Mutating a nanobody against the signal recognition particle 19 kDa protein

A lysine on a helix of the target, the signal recognition particle 19 kDa protein from Euryarchaeota, offers a binder both a charged tip and a long hydrocarbon stem. The starting nanobody meets it with an aspartate, a leucine and a phenylalanine.

Target sequence: MKTIIWPVYIDSKKSRKEGRKIPKKEAVSSPSLSDISRAARKLNLSPKTENNKSFPGSWYDNSGRVIVERGEISKREILLKISNMIKGTRS

Starting nanobody: QVQLVESGGGLVQVGGSLRLSCVVSGSIPSFYLMGWYRQAPGKRREMVADILSSGLTFYAGSVKGRFTISRDNAKKTSYLQMNNVKPEDTGVYYCRLDGRDDYWGQGTQVTVSS

Structure prediction before any mutation:
């Protein structure tokens, strides 16, 4: 099963109203597409990056997105693990 | 240098319990994932359980309610409590530490017998 991961989903600098999907304390500051793609690859999610996409409701913000093959893993679990791995890479 | 050493594997009866341990030596980053993976003969290595530095846990569907992962940061150790084991739990269990770098143990054999 494919799922879309927008950087805003795990960005600690964004509010839930702006699109963050995990608790701020679990999120990471300003995640890039390469951060997300690298973490997804380590998680065996077969990531694909799409650079010319904007999060719905933020058409002026061309952040891009990452498409993953999540199988039976929940979207929330994937987001939390990706965020944790980005923090580990940065530390 | 970081090294992971698993212990606690062996023979266990169907329905029984076993506790695996993984001790990390060396310097560990502040944010890291610890996990347990397993591989049965002829099968791909699969995730069993993961625990984040925050303490959040995740489990494969096949082990939910039977296995519990925990960690002791002071001892740099993760544990996998395996309860109500089944024949399909047989395999080599590997400890994983993931953060800045990706580390694996050499594995410990778990064999479930009837």
């Amino acid at each position: 099963m494919k799922t879309i991961i927008w950087p805003v989903y795990i960005d600690s600098k964004k509010s839930r109203k702006e699109g963050r999907k995990i608790p701020k304390k679990e999120a990471v500051s300003s995640p890039s597409l390469s951060d997300i793609s690298r973490a997804a690859r380590k998680l065996n999610l077969s990531p694909k990056t799409e650079n010319n996409k904007s999060f719905p409701g933020s058409w002026y913000d061309n952040s891009g997105r990452v498409i993953v093959e999540r199988g039976e893993i929940s979207k929330r679990e994937i987001l939390l693990k990706i965020s944790n791995m980005i923090k580990g890479t940065r530390s | 240098q970081v090294q992971l050493v698993e212990s606690g594997g062996g023979l266990v009866q169907v329905g029984g319990s076993l506790r695996l341990s993984c001790v990390v030596s060396g310097s560990i980053p502040s944010f890291y994932l610890m996990g347990w993976y397993r591989q049965a003969p002829g099968k791909r290595r699969e995730m069993v359980a993961d625990i984040l530095s925050s303490g959040l846990t995740f489990y494969a569907g096949s082990v939910k309610g039977r296995f519990t992962i925990s960690r002791d940061n002071a001892k740099k150790t993760s544990y996998l409590q395996m309860n109500n084991v089944k024949p399909e739990d047989t395999g080599v269990y590997y400890c994983r530490l993931d953060g800045r770098d990706d580390y694996w143990g050499q594995g410990t054999q778990v064999t479930v017998s009837s």

All structures and binding outcomes here are computational estimates, and none has been measured. Numbering is sequential along each chain, with no antibody scheme. Each candidate mutates the reference, the best nanobody so far, and is compared with it.

The first candidate, Leu52Phe in CDR2, leaves predicted binding about unchanged. Leucine rests against target Leu80 and Asn84, whereas the larger ring meets Lys81, Asn84 and Met85. The nanobody shifts, and contacts gained and lost elsewhere may cancel.

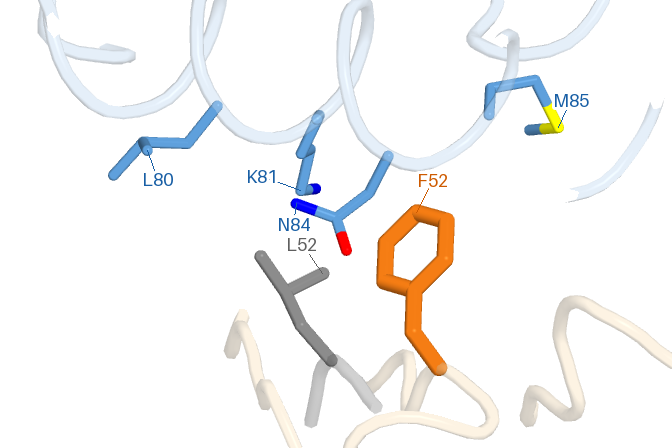
Leu52Phe beside target Leu80, Lys81, Asn84 and Met85, with the old side chain gray, the new one orange and target residues blue. Dashes in these pictures mark polar contacts in a single prediction; a bond that most other predictions lack is treated as absent in the text.

Ser30Tyr in CDR1 performs much like the reference in silico. Serine only grazes target Ser91, while tyrosine lies against Gly88. Binder Arg96 loses its hydrogen bond to the target's Lys42 backbone, perhaps offsetting that gain.

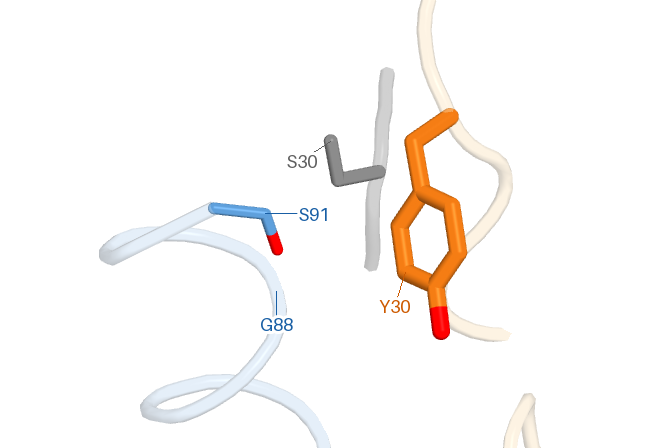
Ser30Tyr near target Gly88 and Ser91, with the old binder laid onto the new pose.

With Ser30His, Ser54Asn and Arg96Glu, one in each CDR, the modelled interface deteriorates sharply. No reliable pose emerges. The mutations put at risk hydrogen bonds from Ser54 to target Glu26 and from Arg96 to target Lys42, but none can be blamed individually.

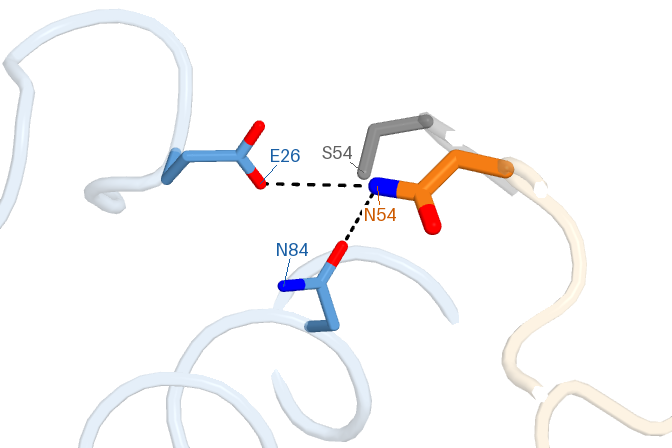
Ser54Asn near target Glu26 and Asn84.

Asp50Gly and Leu52Met in CDR2, with Arg100Met in CDR3, are predicted to weaken binding greatly. The nanobody cannot be placed with confidence. Glycine cannot keep the aspartate's salt bridge to target Lys81, a plausible cause, although Leu52's packing and Arg100's hydrogen bond to target Ser91 are also at stake.

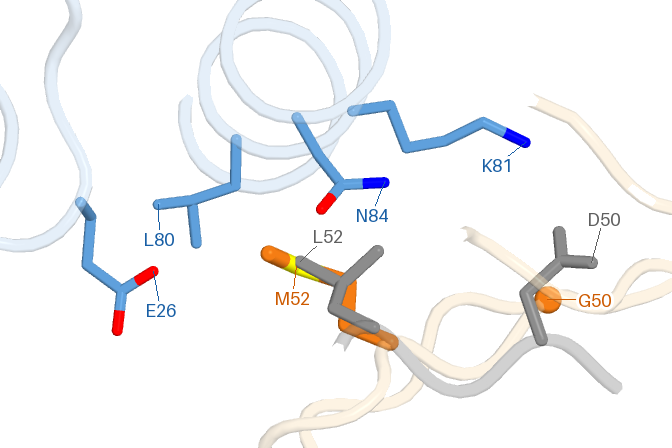
Leu52Met and Asp50Gly near target Glu26, Leu80, Lys81 and Asn84.

Phe58Glu in CDR2 is far inferior by the score, and its pose is uncertain. The original ring lies across target Glu77, Leu80 and Lys81. Glutamate probably sacrifices that nonpolar cover while bringing a negative charge toward Glu77.

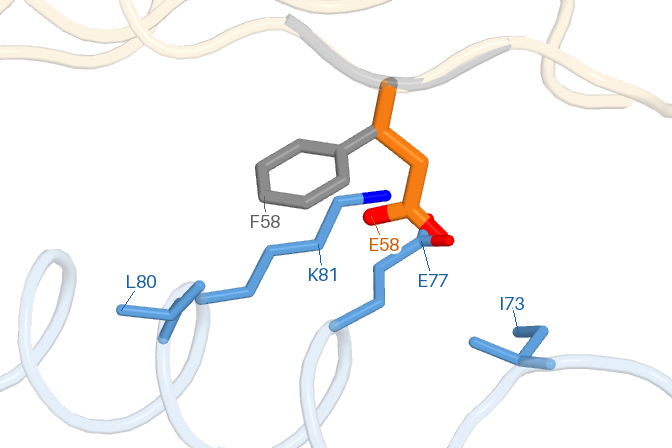
Phe58Glu laid onto the earlier pose, near target Glu77, Leu80 and Lys81.

Leu56Tyr in CDR2 makes little difference to predicted binding. Tyrosine keeps leucine's contacts with target Glu26 and Leu80 and adds a hydrogen bond to Arg76, but binder Arg96 loses its bond to target Lys42. The starting nanobody remains the reference.

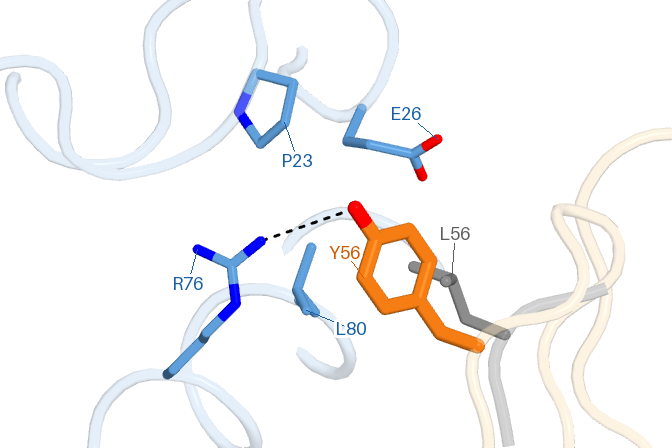
Leu56Tyr near target Glu26, Arg76 and Leu80.

The candidate combining Ser30Arg and Leu56His outperforms the reference in silico and replaces it. Histidine stays against target Leu80 and hydrogen-bonds to Glu26, which suits a partly polar patch. Arginine, like serine, only brushes target Ser91. The contacts point toward histidine, but neither mutation is tested alone.

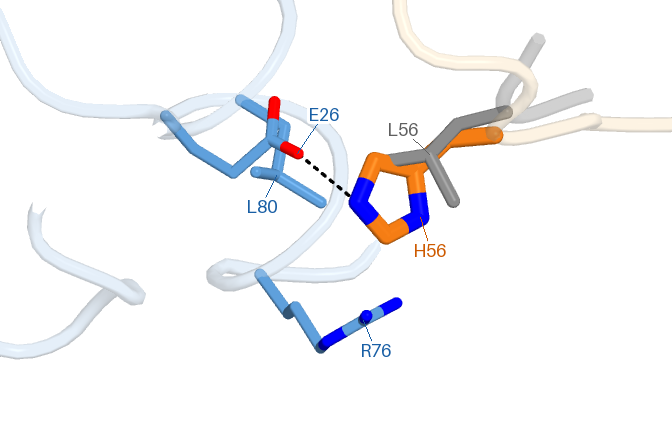
Leu56His near target Glu26, Arg76 and Leu80.

Phe31Ala in CDR1 with Gly99Glu in CDR3 underperforms badly in silico, leaving no dependable pose. Alanine removes the ring that lies on target Lys87, and glutamate adds bulk where the binder's backbone bonds to target Lys42. Either could contribute.

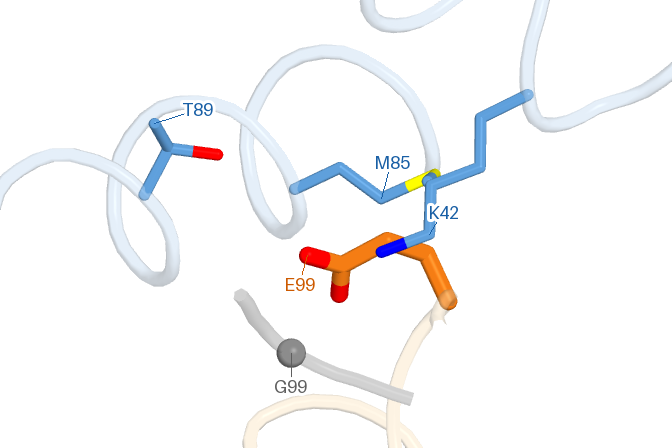
Gly99Glu laid onto the earlier pose, near target Lys42, Met85 and Thr89.

Asp98Leu in CDR3 is predicted to strengthen binding and is carried forward. It trades a salt bridge with target Lys42 for packing against Met85. Covering a methionine may be worth more than an ion pair that competes with water. The effects also spread: binder Tyr32 gains contacts with target Asn84 and Met85, while binder Phe31, Leu33 and Ser54 lose contacts.

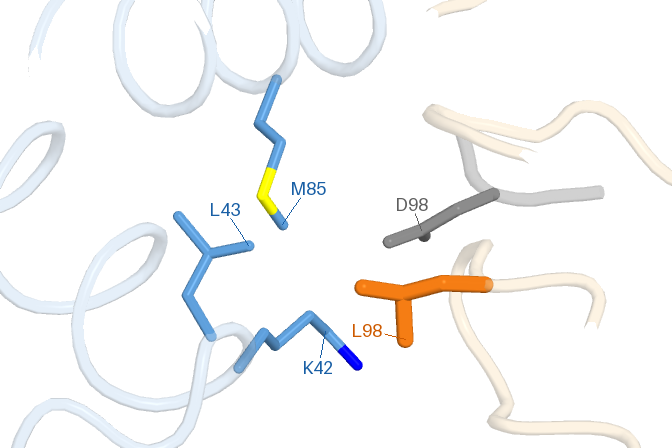
Asp98Leu near target Lys42, Leu43 and Met85.

Arg30Trp, His56Lys and Arg100Phe together are inferior by the score. Tryptophan exchanges arginine's contacts with target Ser91 for packing at Gly88, and position 100 keeps its backbone bond to target Lys42. Lysine loses the hydrogen bond to target Glu26 and sits near the target's positive Arg76, so repulsion may contribute.

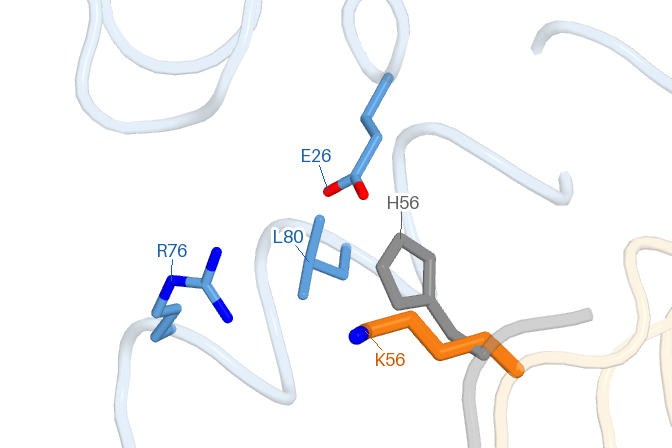
His56Lys near target Glu26, Arg76 and Leu80.

After Asp50Glu, Ser53Asn and Arg100Ser, the modelled interface holds about level. The longer acid preserves the salt bridge to target Lys81, and serine keeps the backbone bond to Lys42. In CDR2, Asn53 loses serine's hydrogen bond to target Asn84. Binder Phe31 and Leu33 regain packing as Tyr32 loses contacts, and the reference stands.

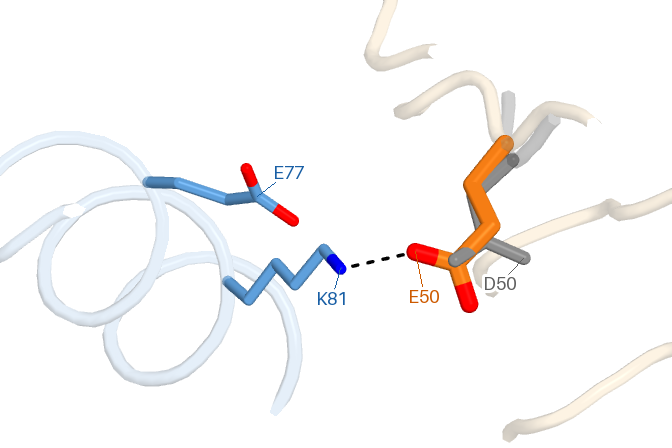
Asp50Glu near target Glu77 and Lys81.

The candidate with Arg30Ser, Tyr32Ser and His56Leu is superior by the score and becomes the reference. Positions 30 and 56 thereby revert to their starting residues. In CDR1, Tyr32 contacts target Asn84, Met85, Gly88 and Thr89, whereas serine scarcely reaches Asn84. Binder Phe31 now makes a backbone hydrogen bond to target Asn84 and settles against Lys87 and Gly88. A smaller neighbor may let it do so, though Tyr32Ser is not isolated in this comparison.

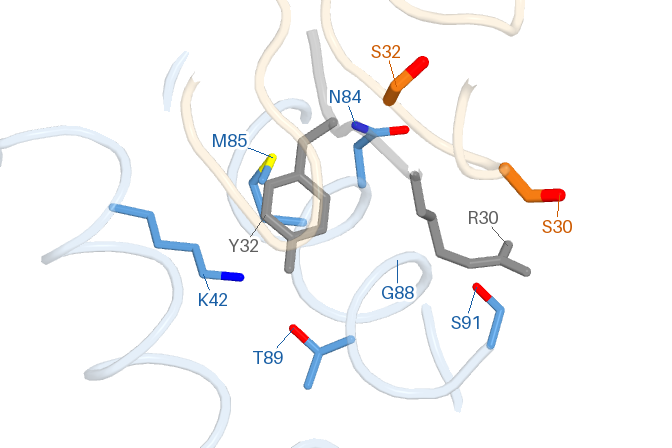
Tyr32Ser and Arg30Ser near target Asn84, Met85, Gly88, Thr89 and Ser91.

Phe31His and Leu33Trp in CDR1, with Arg100Tyr, are predicted to weaken binding severely. Histidine loses the backbone bond to target Asn84 but bonds to Ser91. Tryptophan extends leucine's contact with target Lys81 to Leu43, Asn84 and Met85, and tyrosine's backbone bonds to target Lys42. These richer contacts do not explain the decline.

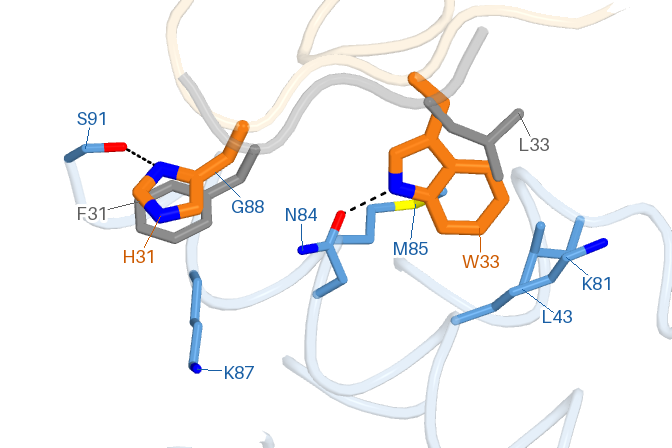
Phe31His and Leu33Trp near target Leu43, Lys81, Asn84, Met85, Lys87 and Ser91.

Gly99Ile underperforms in silico. Glycine's backbone hydrogen bond to target Lys42 disappears, and isoleucine only skims Lys42 and Met85. A branched side chain may restrict the loop shape that this bond needs.

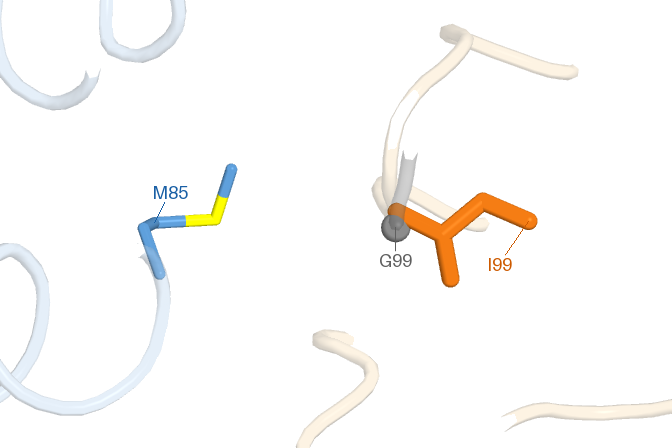
Gly99Ile near target Met85.

Leu56Ile is comparable by the score and is not kept. Both isomers rest against target Glu26 and Leu80, suggesting that the exact branching matters little here.

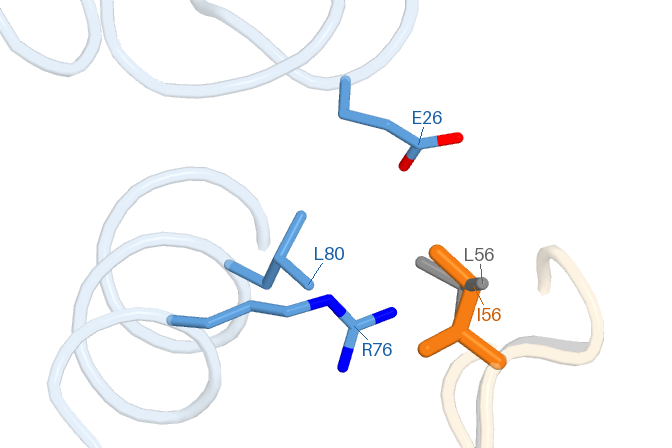
Leu56Ile near target Glu26, Arg76 and Leu80.

With Leu33Ser and Leu98Ile, the modelled interface deteriorates. Serine swaps packing against target Lys81 for a hydrogen bond to Asn84, while isoleucine keeps contact with target Met85 and adds Lys42. Uncovering Lys81 may be the cost, but the two effects cannot be separated.

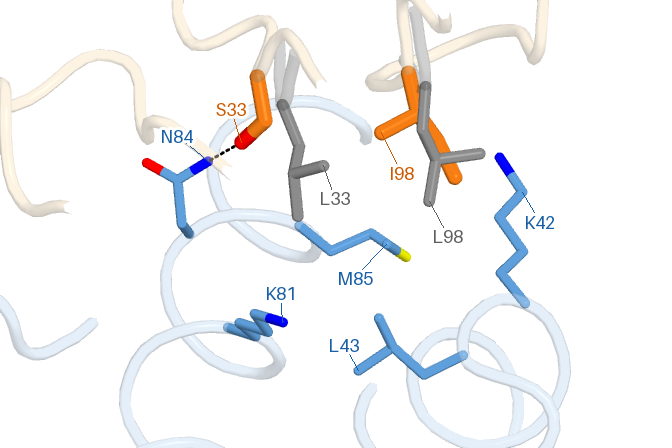
Leu98Ile and Leu33Ser near target Lys42, Lys81, Asn84 and Met85.

Ser30Asp, Asp50Leu and Arg100Pro together underperform by a wide margin in silico, with no trustworthy pose. Ser30 and Arg100 make only glancing contacts, so losing Asp50's salt bridge to target Lys81 is a natural suspect. Proline could also distort CDR3.

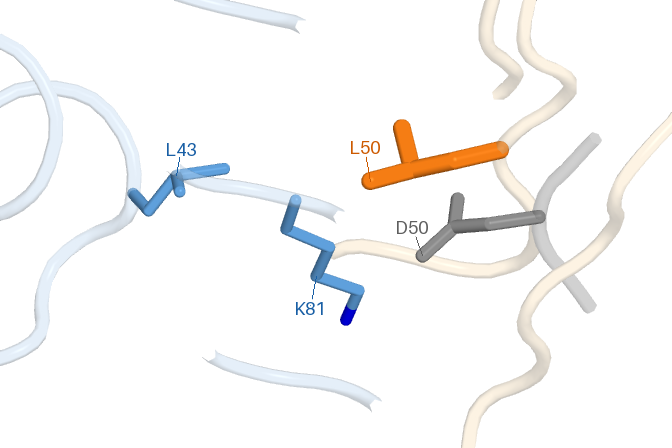
Asp50Leu near target Leu43 and Lys81.

Leu56Arg with Gly99Glu is predicted to weaken binding. Arginine still touches target Leu80 and forms a salt bridge with Glu26, but it also approaches the like charge of Arg76. Glutamate retains the backbone bond to target Lys42. Repulsion at position 56 or lost flexibility at 99 may outweigh the new ion pair.

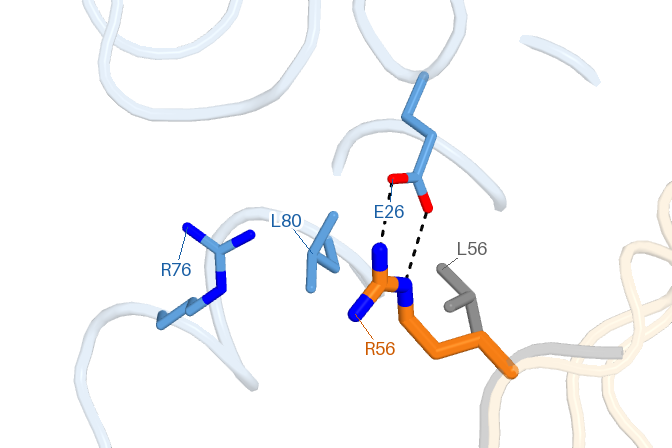
Leu56Arg near target Glu26, Arg76 and Leu80.

The best design overall is the reference produced by Arg30Ser, Tyr32Ser and His56Leu. It differs from the start only by Tyr32Ser and Asp98Leu, yet far outperforms it in silico, with an interface predicted at moderate confidence.

Final nanobody: QVQLVESGGGLVQVGGSLRLSCVVSGSIPSFSLMGWYRQAPGKRREMVADILSSGLTFYAGSVKGRFTISRDNAKKTSYLQMNNVKPEDTGVYYCRLLGRDDYWGQGTQVTVSS

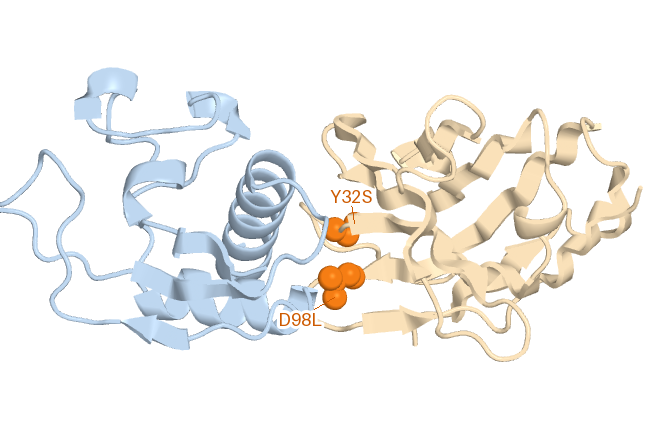
The final complex, with the target pale blue, the binder pale orange and the side chains changed by Tyr32Ser and Asp98Leu as orange spheres.

The predictions favor a binder that surrounds target Lys81 with an acid at position 50 and nonpolar side chains at 33 and 58, here leucine and phenylalanine. They also favor leucine at 98 against target Met85, glycine at 99 bonding to target Lys42, and phenylalanine at 31 along target Lys87 and Gly88, apparently helped by a small residue at 32. Binder position 52 accepts leucine or phenylalanine beside target Asn84, and 56 accepts several uncharged side chains over target Glu26 and Leu80.

The predictions disfavor glutamate at binder position 58 and isoleucine at 99. Less certainly, because these changes come only in combinations, they disfavor removing the acid at 50, replacing Phe31 or Leu33, and placing a positive charge at 56 beside target Arg76.